# Fitting a minibinder to a type III secretion chaperone

A protein surface that mixes exposed aromatic rings with charged side chains poses a double problem. A binder must cover the rings with something nonpolar while also accommodating arginines and carboxylates, which are costly to strip of water. Such a site on a type III secretion system chaperone from Paraburkholderia was the target of a 66-residue minibinder.

Target sequence: MDTKAIATQIGIVIGLPQLQLDDRGLALVQIDGCPSLHIEADPDGQCLHLYSIIALNLDSVPHEACLMLLKGNAFGGKTGGASLAFDEPAGEIILCARLEDMVIGADALKNYLEHFAAAAKYWITEYETHARTSARAAAPQNAAAFRRDWQLLAGRV

Starting binder: SSEELLEKIRELMEKHSNEMQIRGRTYRLIEFFADGDVVYFKFRNVETGQVQWFALPAEDMEEILS

A model of the two together, with the target as the first chain:
């Protein structure tokens, strides 16, 4: 597999004909209204890794969030055939894919990339909604401490 | 009213440069809104960059700001 040629073809189908892997085998696609797309050639040159960040700077991933992500992975329908994963060293939840058996044809590649971007956008929103809903569910148990923090800010005792 | 409460919250946060201590750590307010009887707050931990949501009953915020 020629990963440089595939990265060039990705650039062409998404309208960025100047896109290419740098000397370290990396590229970044930033299009307004879309999640950023990271492209990385495997060290042995056998595949490309694609990923988008769903959530970053995580101290931890709560149990119910992990279950939500695992359920989202089932059968590929909610991920556009990609995978939800936790990149532990980076502290990031990502949507990722590995292109090793490249589908020939520009239309097929474009369609895949559109589904990938749509899935990433969907999961960014879903994770944030889950985090907000979890905060509401925990509010009765955590309210006293958080209320005290607000009282201190407002100058109340 | 909900609109009056949210304005009071905004004024207080702006007075403090949109930062507050939560459990001894500095957070920056990103956004907030009311939905029903609860106010939701999106904060970023300034040390780690982590985004976290918090919630407090609107009645509690009214009492604090009264």
């Amino acid at each position: 597999m020629d990963t440089k040629a595939i990265a060039t073809q990705i650039g062409i189908v998404i309208g960025l004909p100047q896109l290419q892997l740098d000397d370290r085998g990396l590229a970044l696609v930033q299009i307004d209204g879309c999640p950023s797309l990271h492209i990385e050639a495997d060290p042995d040159g056998q595949c490309l890794h694609l990923y988008s960040i769903i959530a970053l700077n995580l101290d931890s991933v709560p149990h119910e969030a992990c279950l939500m992500l695992l359920k989202g992975n089932a059968f590929g329908g909610k991920t556009g055939g990609a995978s939800l994963a936790f990149d532990e060293p980076a502290g990031e939840i990502i949507l990722c894919a590995r292109l090793e058996d490249m589908v020939i044809g520009a239309d097929a590649l474009k369609n895949y990339l559109e589904h990938f971007a749509a899935a990433a956008k969907y999961w960014i929103t879903e994770y944030e909604t889950h985090a907000r809903t979890s905060a509401r569910a925990a509010a009765p148990q955590n309210a006293a401490a958080f209320r005290r923090d607000w009282q201190l800010l407002a100058g109340r005792v | 009213s909900s609109e009056e409460l949210l304005e009071k919250i905004r004024e207080l946060m702006e007075k403090h440069s949109n930062e507050m201590q939560i459990r001894g750590r500095t957070y920056r307010l990103i956004e907030f809104f009311a939905d029903g009887d609860v106010v939701y707050f999106k904060f970023r931990n300034v040390e780690t960059g982590q985004v976290q949501w918090f919630a407090l009953p609107a009645e509690d915020m009214e009492e604090i700001l009264s």

All structures here were computed, and every effect on binding came from a calculated interface score rather than an experiment.

In the starting model, the binder's two helices and parts of its four-stranded sheet surrounded target F146, W150 and L153. The sheet also lay against a target helix carrying E128, R132 and R136, and reached a target loop at N57 to D59. Each mutant was built on the best design so far, called the baseline, and compared with it.

## The aromatic patch and its rim

Introducing R23Y and M61L into the binder left its predicted affinity about the same. In a binder loop, Y23 kept the backbone hydrogen bond to target D149, added one to the backbone of N142, and packed against A145 and F146. In the second helix, L61 touched target W150 as methionine had. Binder Y40 meanwhile lost its hydrogen bond to target R136, so gains and losses may have cancelled. Neither change was kept.

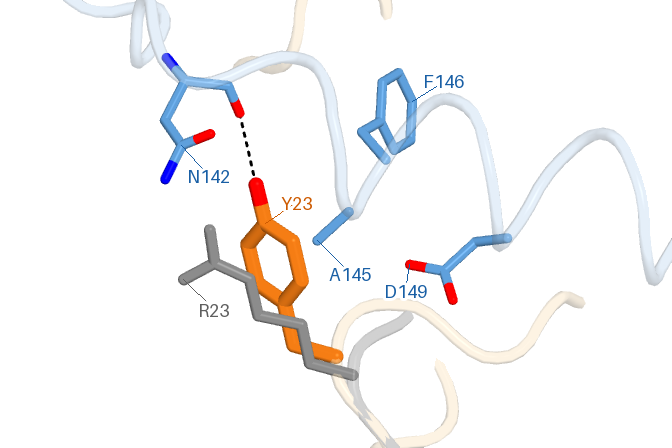
R23Y near target N142, A145, F146 and D149, with the old binder laid onto the new pose, the old side chain gray, the new one orange and target residues blue. In every panel, a dashed line is a polar contact in that particular model; the text counts only contacts that most of the models share.

The binder with H16V was predicted to match the baseline, and was set aside. Histidine in the first helix had both packed against target L153 and hydrogen-bonded to its backbone. Valine kept only the packing, while binder L12 and K15 reached target V157. The hydrogen bond appeared replaceable.

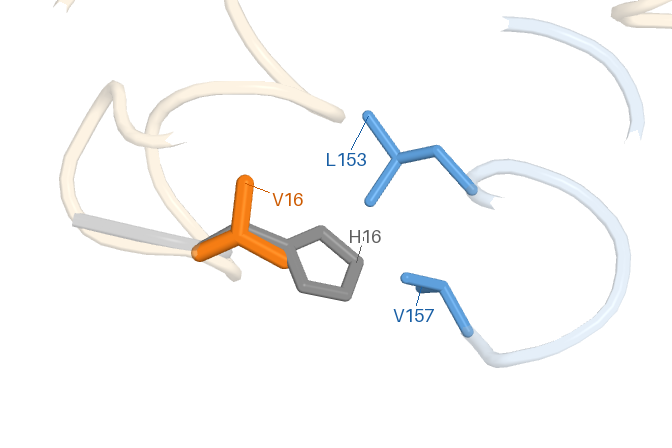
H16V near target L153 and V157, with the old binder laid onto the new pose.

The combination of E19K, F41Y and L56E likely scored worse than the baseline and was dropped. No reliable bound arrangement emerged. Previously, binder E19 had only grazed target L153, F41 had contacted F146 and W150, and L56 had lain against A143, F146 and R147. A carboxylate in that last, largely nonpolar setting was a plausible liability, though it was not tested alone.

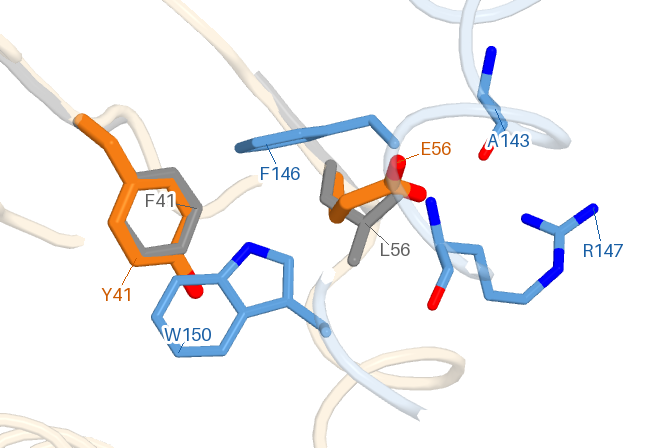
L56E and F41Y near target A143, F146, R147 and W150, with the mutant laid onto the earlier design's pose.

Introducing R23N, F41V and W53R decreased predicted affinity, and they were discarded. Again the complex could not be modelled with confidence. Asparagine could in principle preserve the backbone bond to target D149, but the other changes removed aromatic rings: binder F41 from target F146 and W150, and binder W53 from target E128, A131 and R132. The new arginine also risked repelling R132.

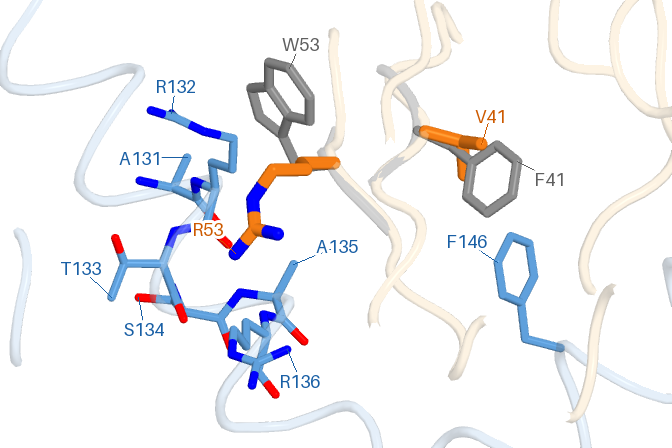
W53R and F41V near target A131, R132, R136 and F146, with the mutant laid onto the earlier design's pose.

## The sheet against the charged helix

The binder with W53Q alone was predicted to underperform the baseline, so tryptophan stayed. Its docking was likewise uncertain. On the fourth strand, the broad indole had covered target A131 and the side chains of E128 and R132. Charged residues have nonpolar stems, and neither glutamine nor arginine seemed able to cover these as tryptophan did.

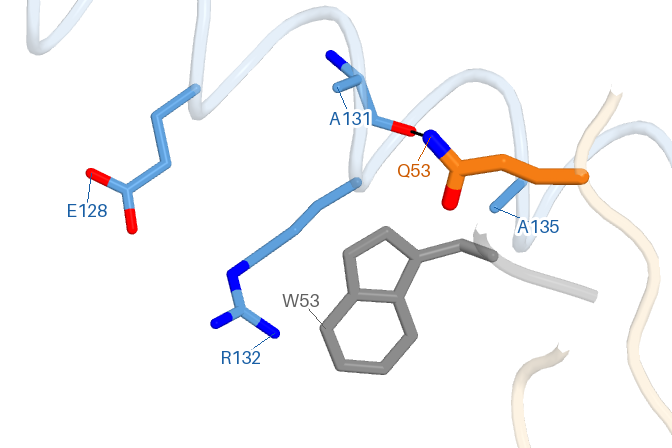
W53Q near target E128, A131, R132 and A135.

The computed score for V38F was likely better than the baseline's, and this mutant became the new baseline. On the binder's third strand, both valine and phenylalanine packed against target R136. The partner was unchanged, but a flat ring presumably covered more of the arginine and could interact favorably with its positive charge.

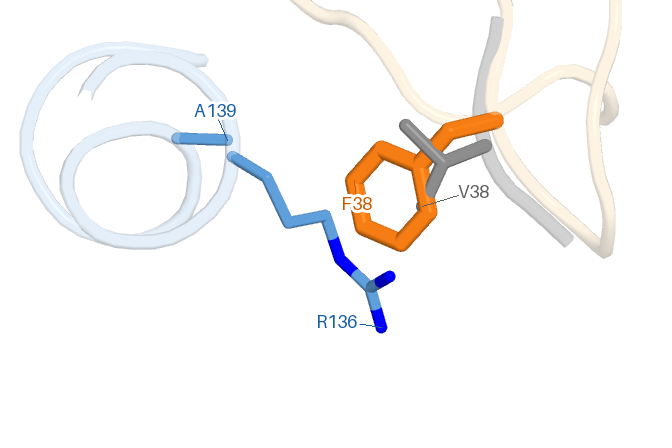
V38F near target R136 and A139.

Introducing E19R, Q21L and F54L left predicted affinity essentially unchanged, and none was retained. Binder positions 19 and 21, on the first strand, only brushed target L153 and D149 before and after. Leucine at binder position 54 still packed against target F146, suggesting that this contact did not require a ring.

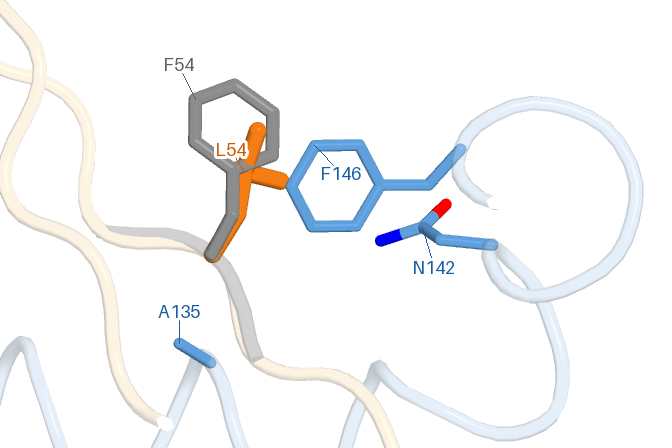
F54L near target A135, N142 and F146.

The binder with F33D and L65V was predicted to outbind the baseline and replaced it. On the second strand, D33 exchanged packing against target R132 for a salt bridge. In the second helix, position 65 stayed marginal, shifting from target A154 to R156. Binder D35 and D37 also paired with target R136, and binder F43 reached W150. Charge complementarity may have helped, although neither change was isolated.

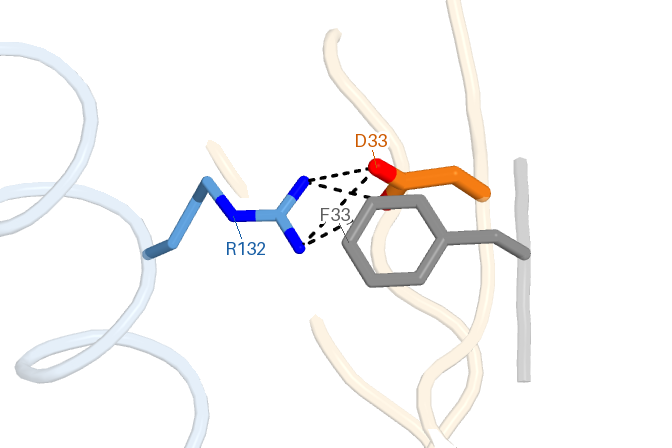
F33D beside target R132.

The computed score for R23S, D33L and Y40F together was likely better than the baseline's, and all three were carried forward. Binder S23 lost arginine's hydrogen bond to target N142 but kept the backbone bond to D149. Binder L33 traded the salt bridge with target R132 for packing, while F40 still covered R132 and R136 without tyrosine's hydrogen bond. Binder D35 also lost its salt bridge. The lost polar contacts were evidently dispensable in this combination, perhaps because water competes for such exposed groups.

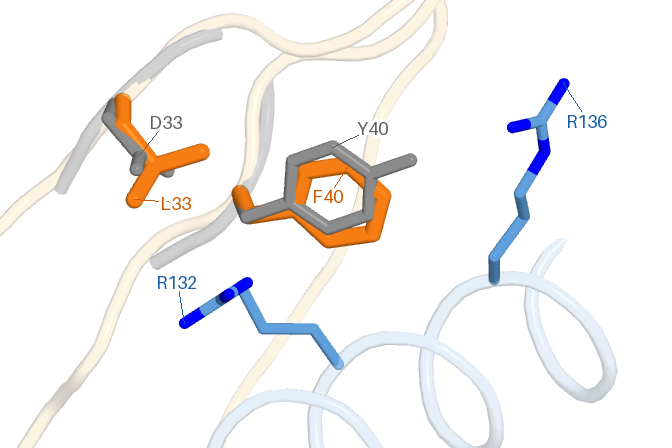
Y40F and D33L near target R132 and R136.

## The fourth strand and second helix

Introducing R44D and M61K sharply decreased predicted affinity, and both were rejected. Binder R44, on the third strand, had merely grazed target N57, whereas M61 had packed against W150. Neither replacement held a stable contact, and binder F43 also left W150. Since leucine had been tolerated at position 61, a charge beside the target's tryptophan was a reasonable suspect. Aspartate, a poor strand former, may also have contributed.

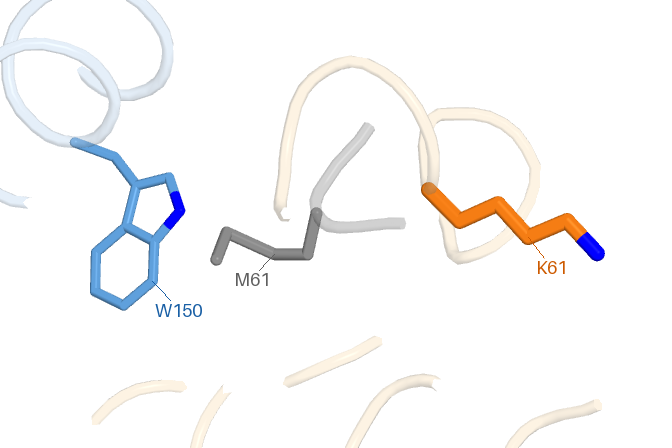
M61K near target W150.

The binder with R44Q, Q50Y and L56M was predicted to outbind the baseline and took its place. Binder Q44 remained peripheral to target N57. On the fourth strand, Y50 added target L58 to glutamine's contact with D59. Binder M56 kept target F146 and R147 and exchanged A143 for W150. Either extension of nonpolar contact could have explained the gain.

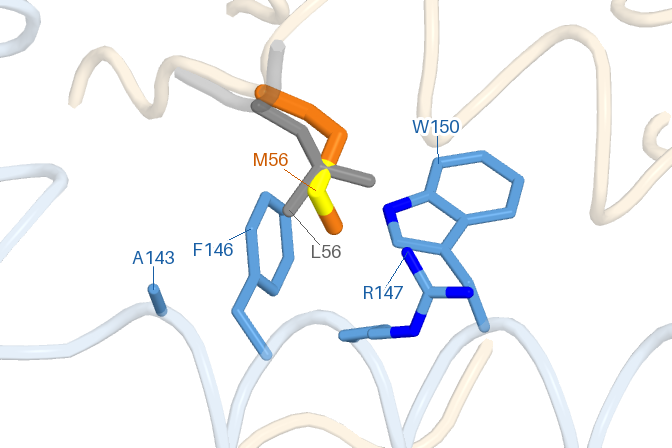
L56M near target A143, F146, R147 and W150.

The pair F41Y and F54Y likely scored level with the baseline and was not adopted. Binder Y41 still contacted target F146 and W150, and Y54 still contacted F146. The rings apparently did the same work with hydroxyls attached.

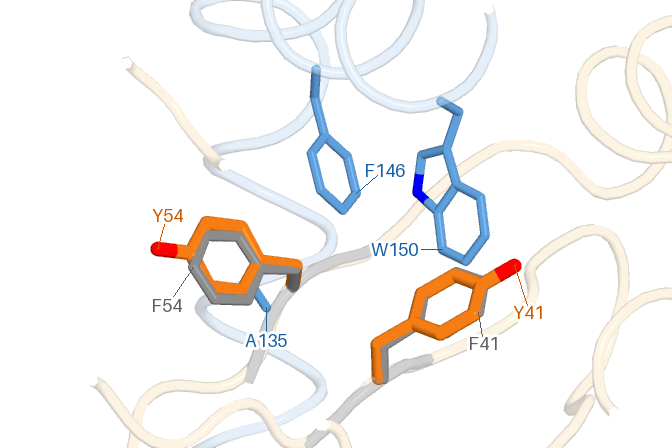
F41Y and F54Y near target A135, F146 and W150.

Introducing A55Y greatly decreased predicted affinity, so alanine was retained. This fourth-strand residue had packed against target A135, and tyrosine touched both A135 and R136. The added contact did not explain the loss. Most plausibly, alanine let sheet and helix approach closely, and the bulky ring crowded them.

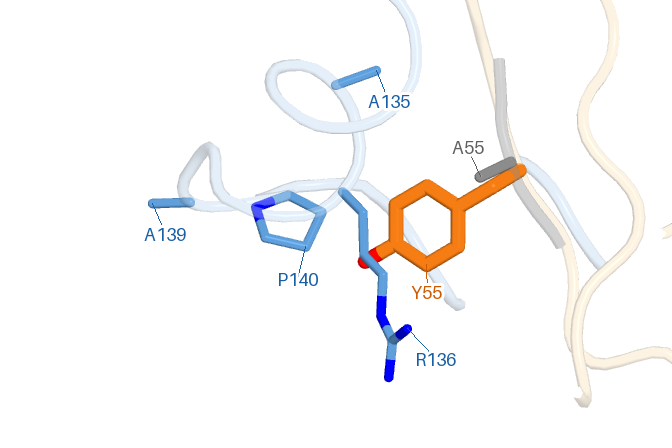
A55Y near target A135, R136, A139 and P140.

The binder with F54Y and E63N was predicted to match the baseline, which stood. Binder Y54 again packed against target F146. In the second helix, N63 gave up glutamate's salt bridge to target R147 and only skimmed R156. That ion pair seemed to contribute little.

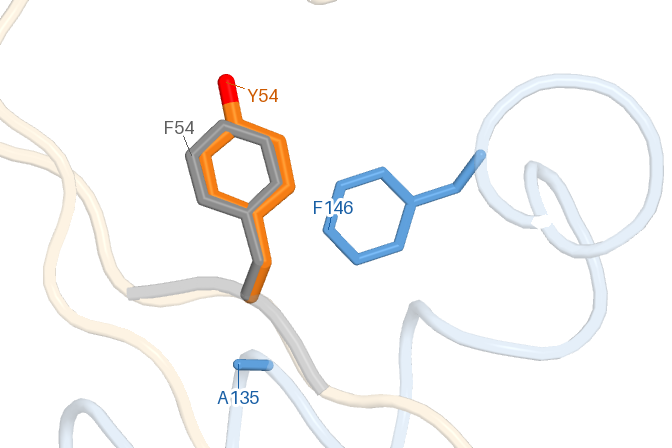
F54Y near target A135 and F146.

The computed score for I22V with Y50E was likely worse than the baseline's, and the mutant was dropped. On the first strand, the smaller V22 still touched target F146. Binder E50, however, lost target L58 and placed a negative charge beside D59. Lost packing and repulsion offered a likely explanation, though the valine could not be excluded.

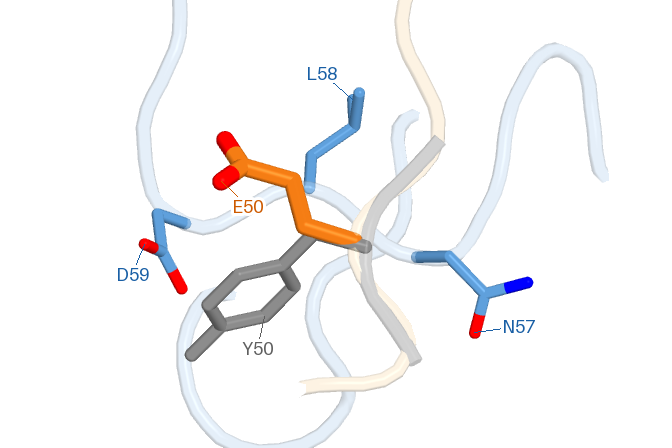
Y50E near target N57, L58 and D59.

## The third strand and the margins

Introducing F41Y alone left predicted affinity about the same, and phenylalanine stayed. Tyrosine preserved its contacts with target F146 and W150. In hindsight, this pointed toward L56E or E19K as the trouble in the earlier triple mutant, although the surrounding sequence had since changed.

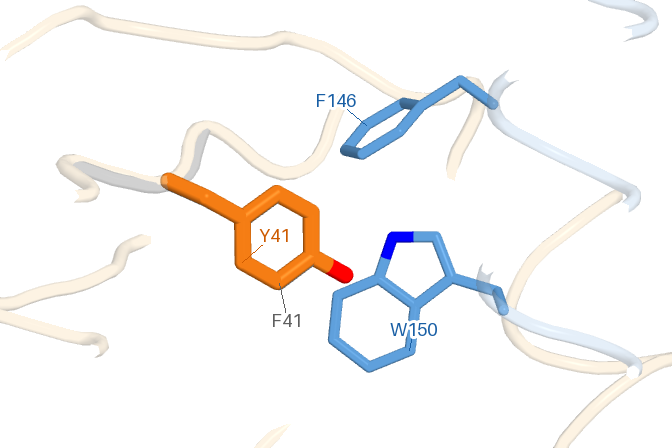
F41Y near target F146 and W150.

The binder with F40Y was predicted to match the baseline and was not kept. Either ring packed against target R132 and R136. Removal of this hydroxyl was therefore unlikely to have driven the earlier gain from R23S, D33L and Y40F.

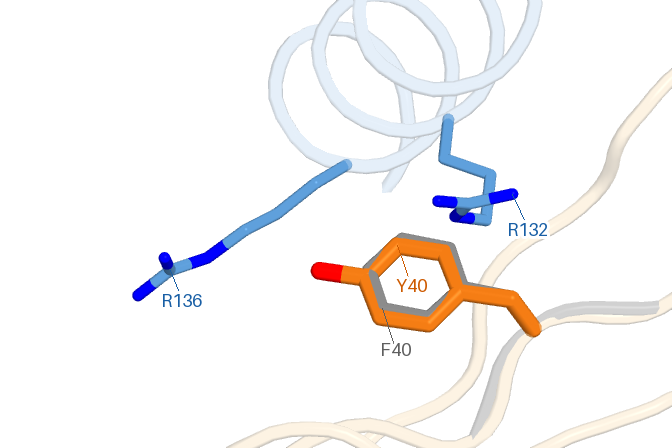
F40Y near target R132 and R136.

Together, I22K, E31R and Y50N likely scored worse than the baseline and were discarded. Binder K22 kept target F146 and formed a salt bridge with D149. On the second strand, R31 turned a repulsion with target E128 into a salt bridge but approached the like charge of R132. Binder N50 lost target L58, and binder S23 and W53 lost hydrogen bonds. New ion pairs apparently did not compensate. Both mutants that replaced Y50 had lost L58 and fared worse, though both also altered I22.

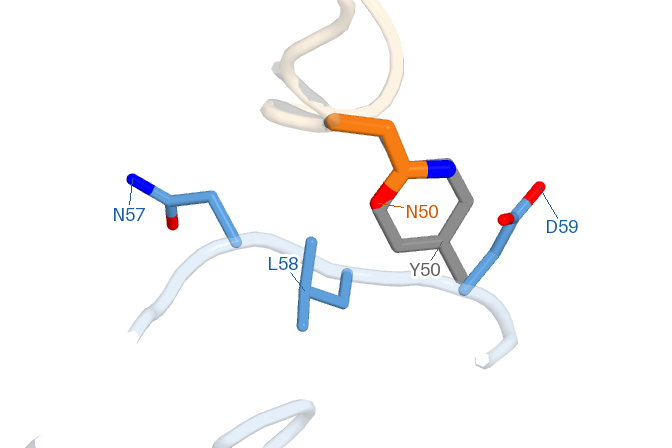
Y50N near target N57, L58 and D59.

Introducing M20H, M56I and I64R decreased predicted affinity, and they were rejected. On the first strand, H20 hydrogen-bonded to target W150 but lost methionine's packing against D149 and L153. Binder I56 lost target R147. In the second helix, R64 bonded to the backbone of target W150 and touched L153, giving up isoleucine's packing against W150 and Q151 and its backbone bond to R156. Binder L12 also left W150. Hydrogen bonds seemed a poor exchange for this nonpolar enclosure.

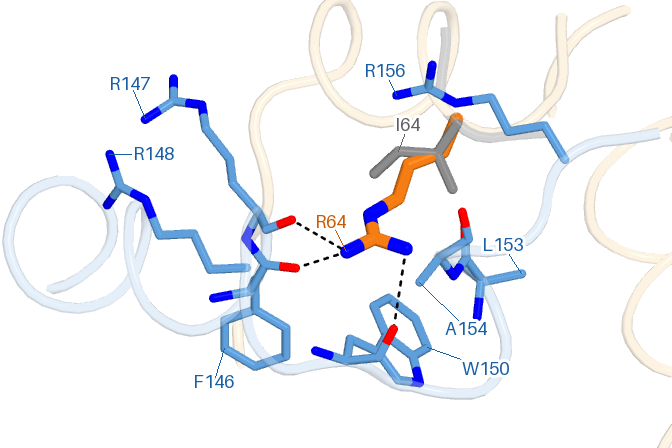
I64R near target R147, W150, L153, A154 and R156.

## What this target wants from a binder

The best design overall carried R23S, F33L, V38F, Y40F, R44Q, Q50Y, L56M and L65V. It was predicted to bind far better than the starting binder, with a confidently modelled interface.

Final binder: SSEELLEKIRELMEKHSNEMQISGRTYRLIEFLADGDFVFFKFQNVETGYVQWFAMPAEDMEEIVS

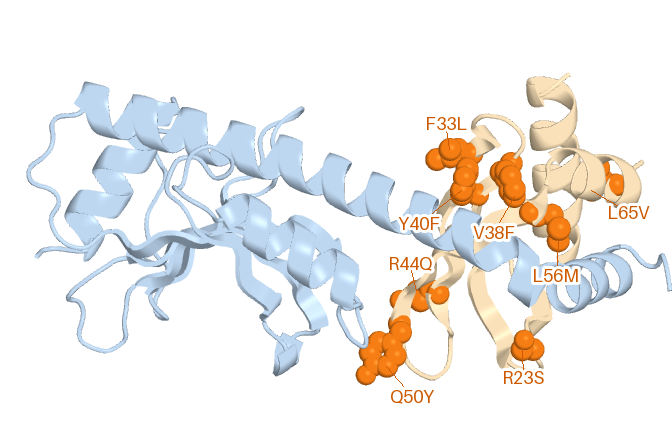
The whole final complex, with the target pale blue, the binder pale orange and side chains that differ from the start shown as orange spheres.

The predictions favored a nonpolar enclosure for target F146 and W150, supplied by binder L12, M13, M20, I22, F41, F43, F54, M56, M61 and I64. Similar side chains were tolerated in places: tyrosine at 41, leucine or tyrosine at 54, and leucine at 61. Mutants that put a charge at 22, 56, 61 or 64 all fared worse, although each carried other changes.

Along the target's charged helix, the predictions favored broad packing surfaces at the binder's sheet: tryptophan at 53, phenylalanine at 38, and either phenylalanine or tyrosine at 40. The evidence was most direct at these positions and at 55, where small alanine was strongly preferred to tyrosine opposite target A135. Tyrosine at binder position 50 appeared to suit target L58, with less certainty.

The features to avoid were thus bulk at binder position 55, loss of the indole at 53, charge within the aromatic patch, and probably an acid beside target D59. Added salt bridges and hydrogen bonds were unreliable guides to predicted affinity, and well-fitted nonpolar contact was generally the better one.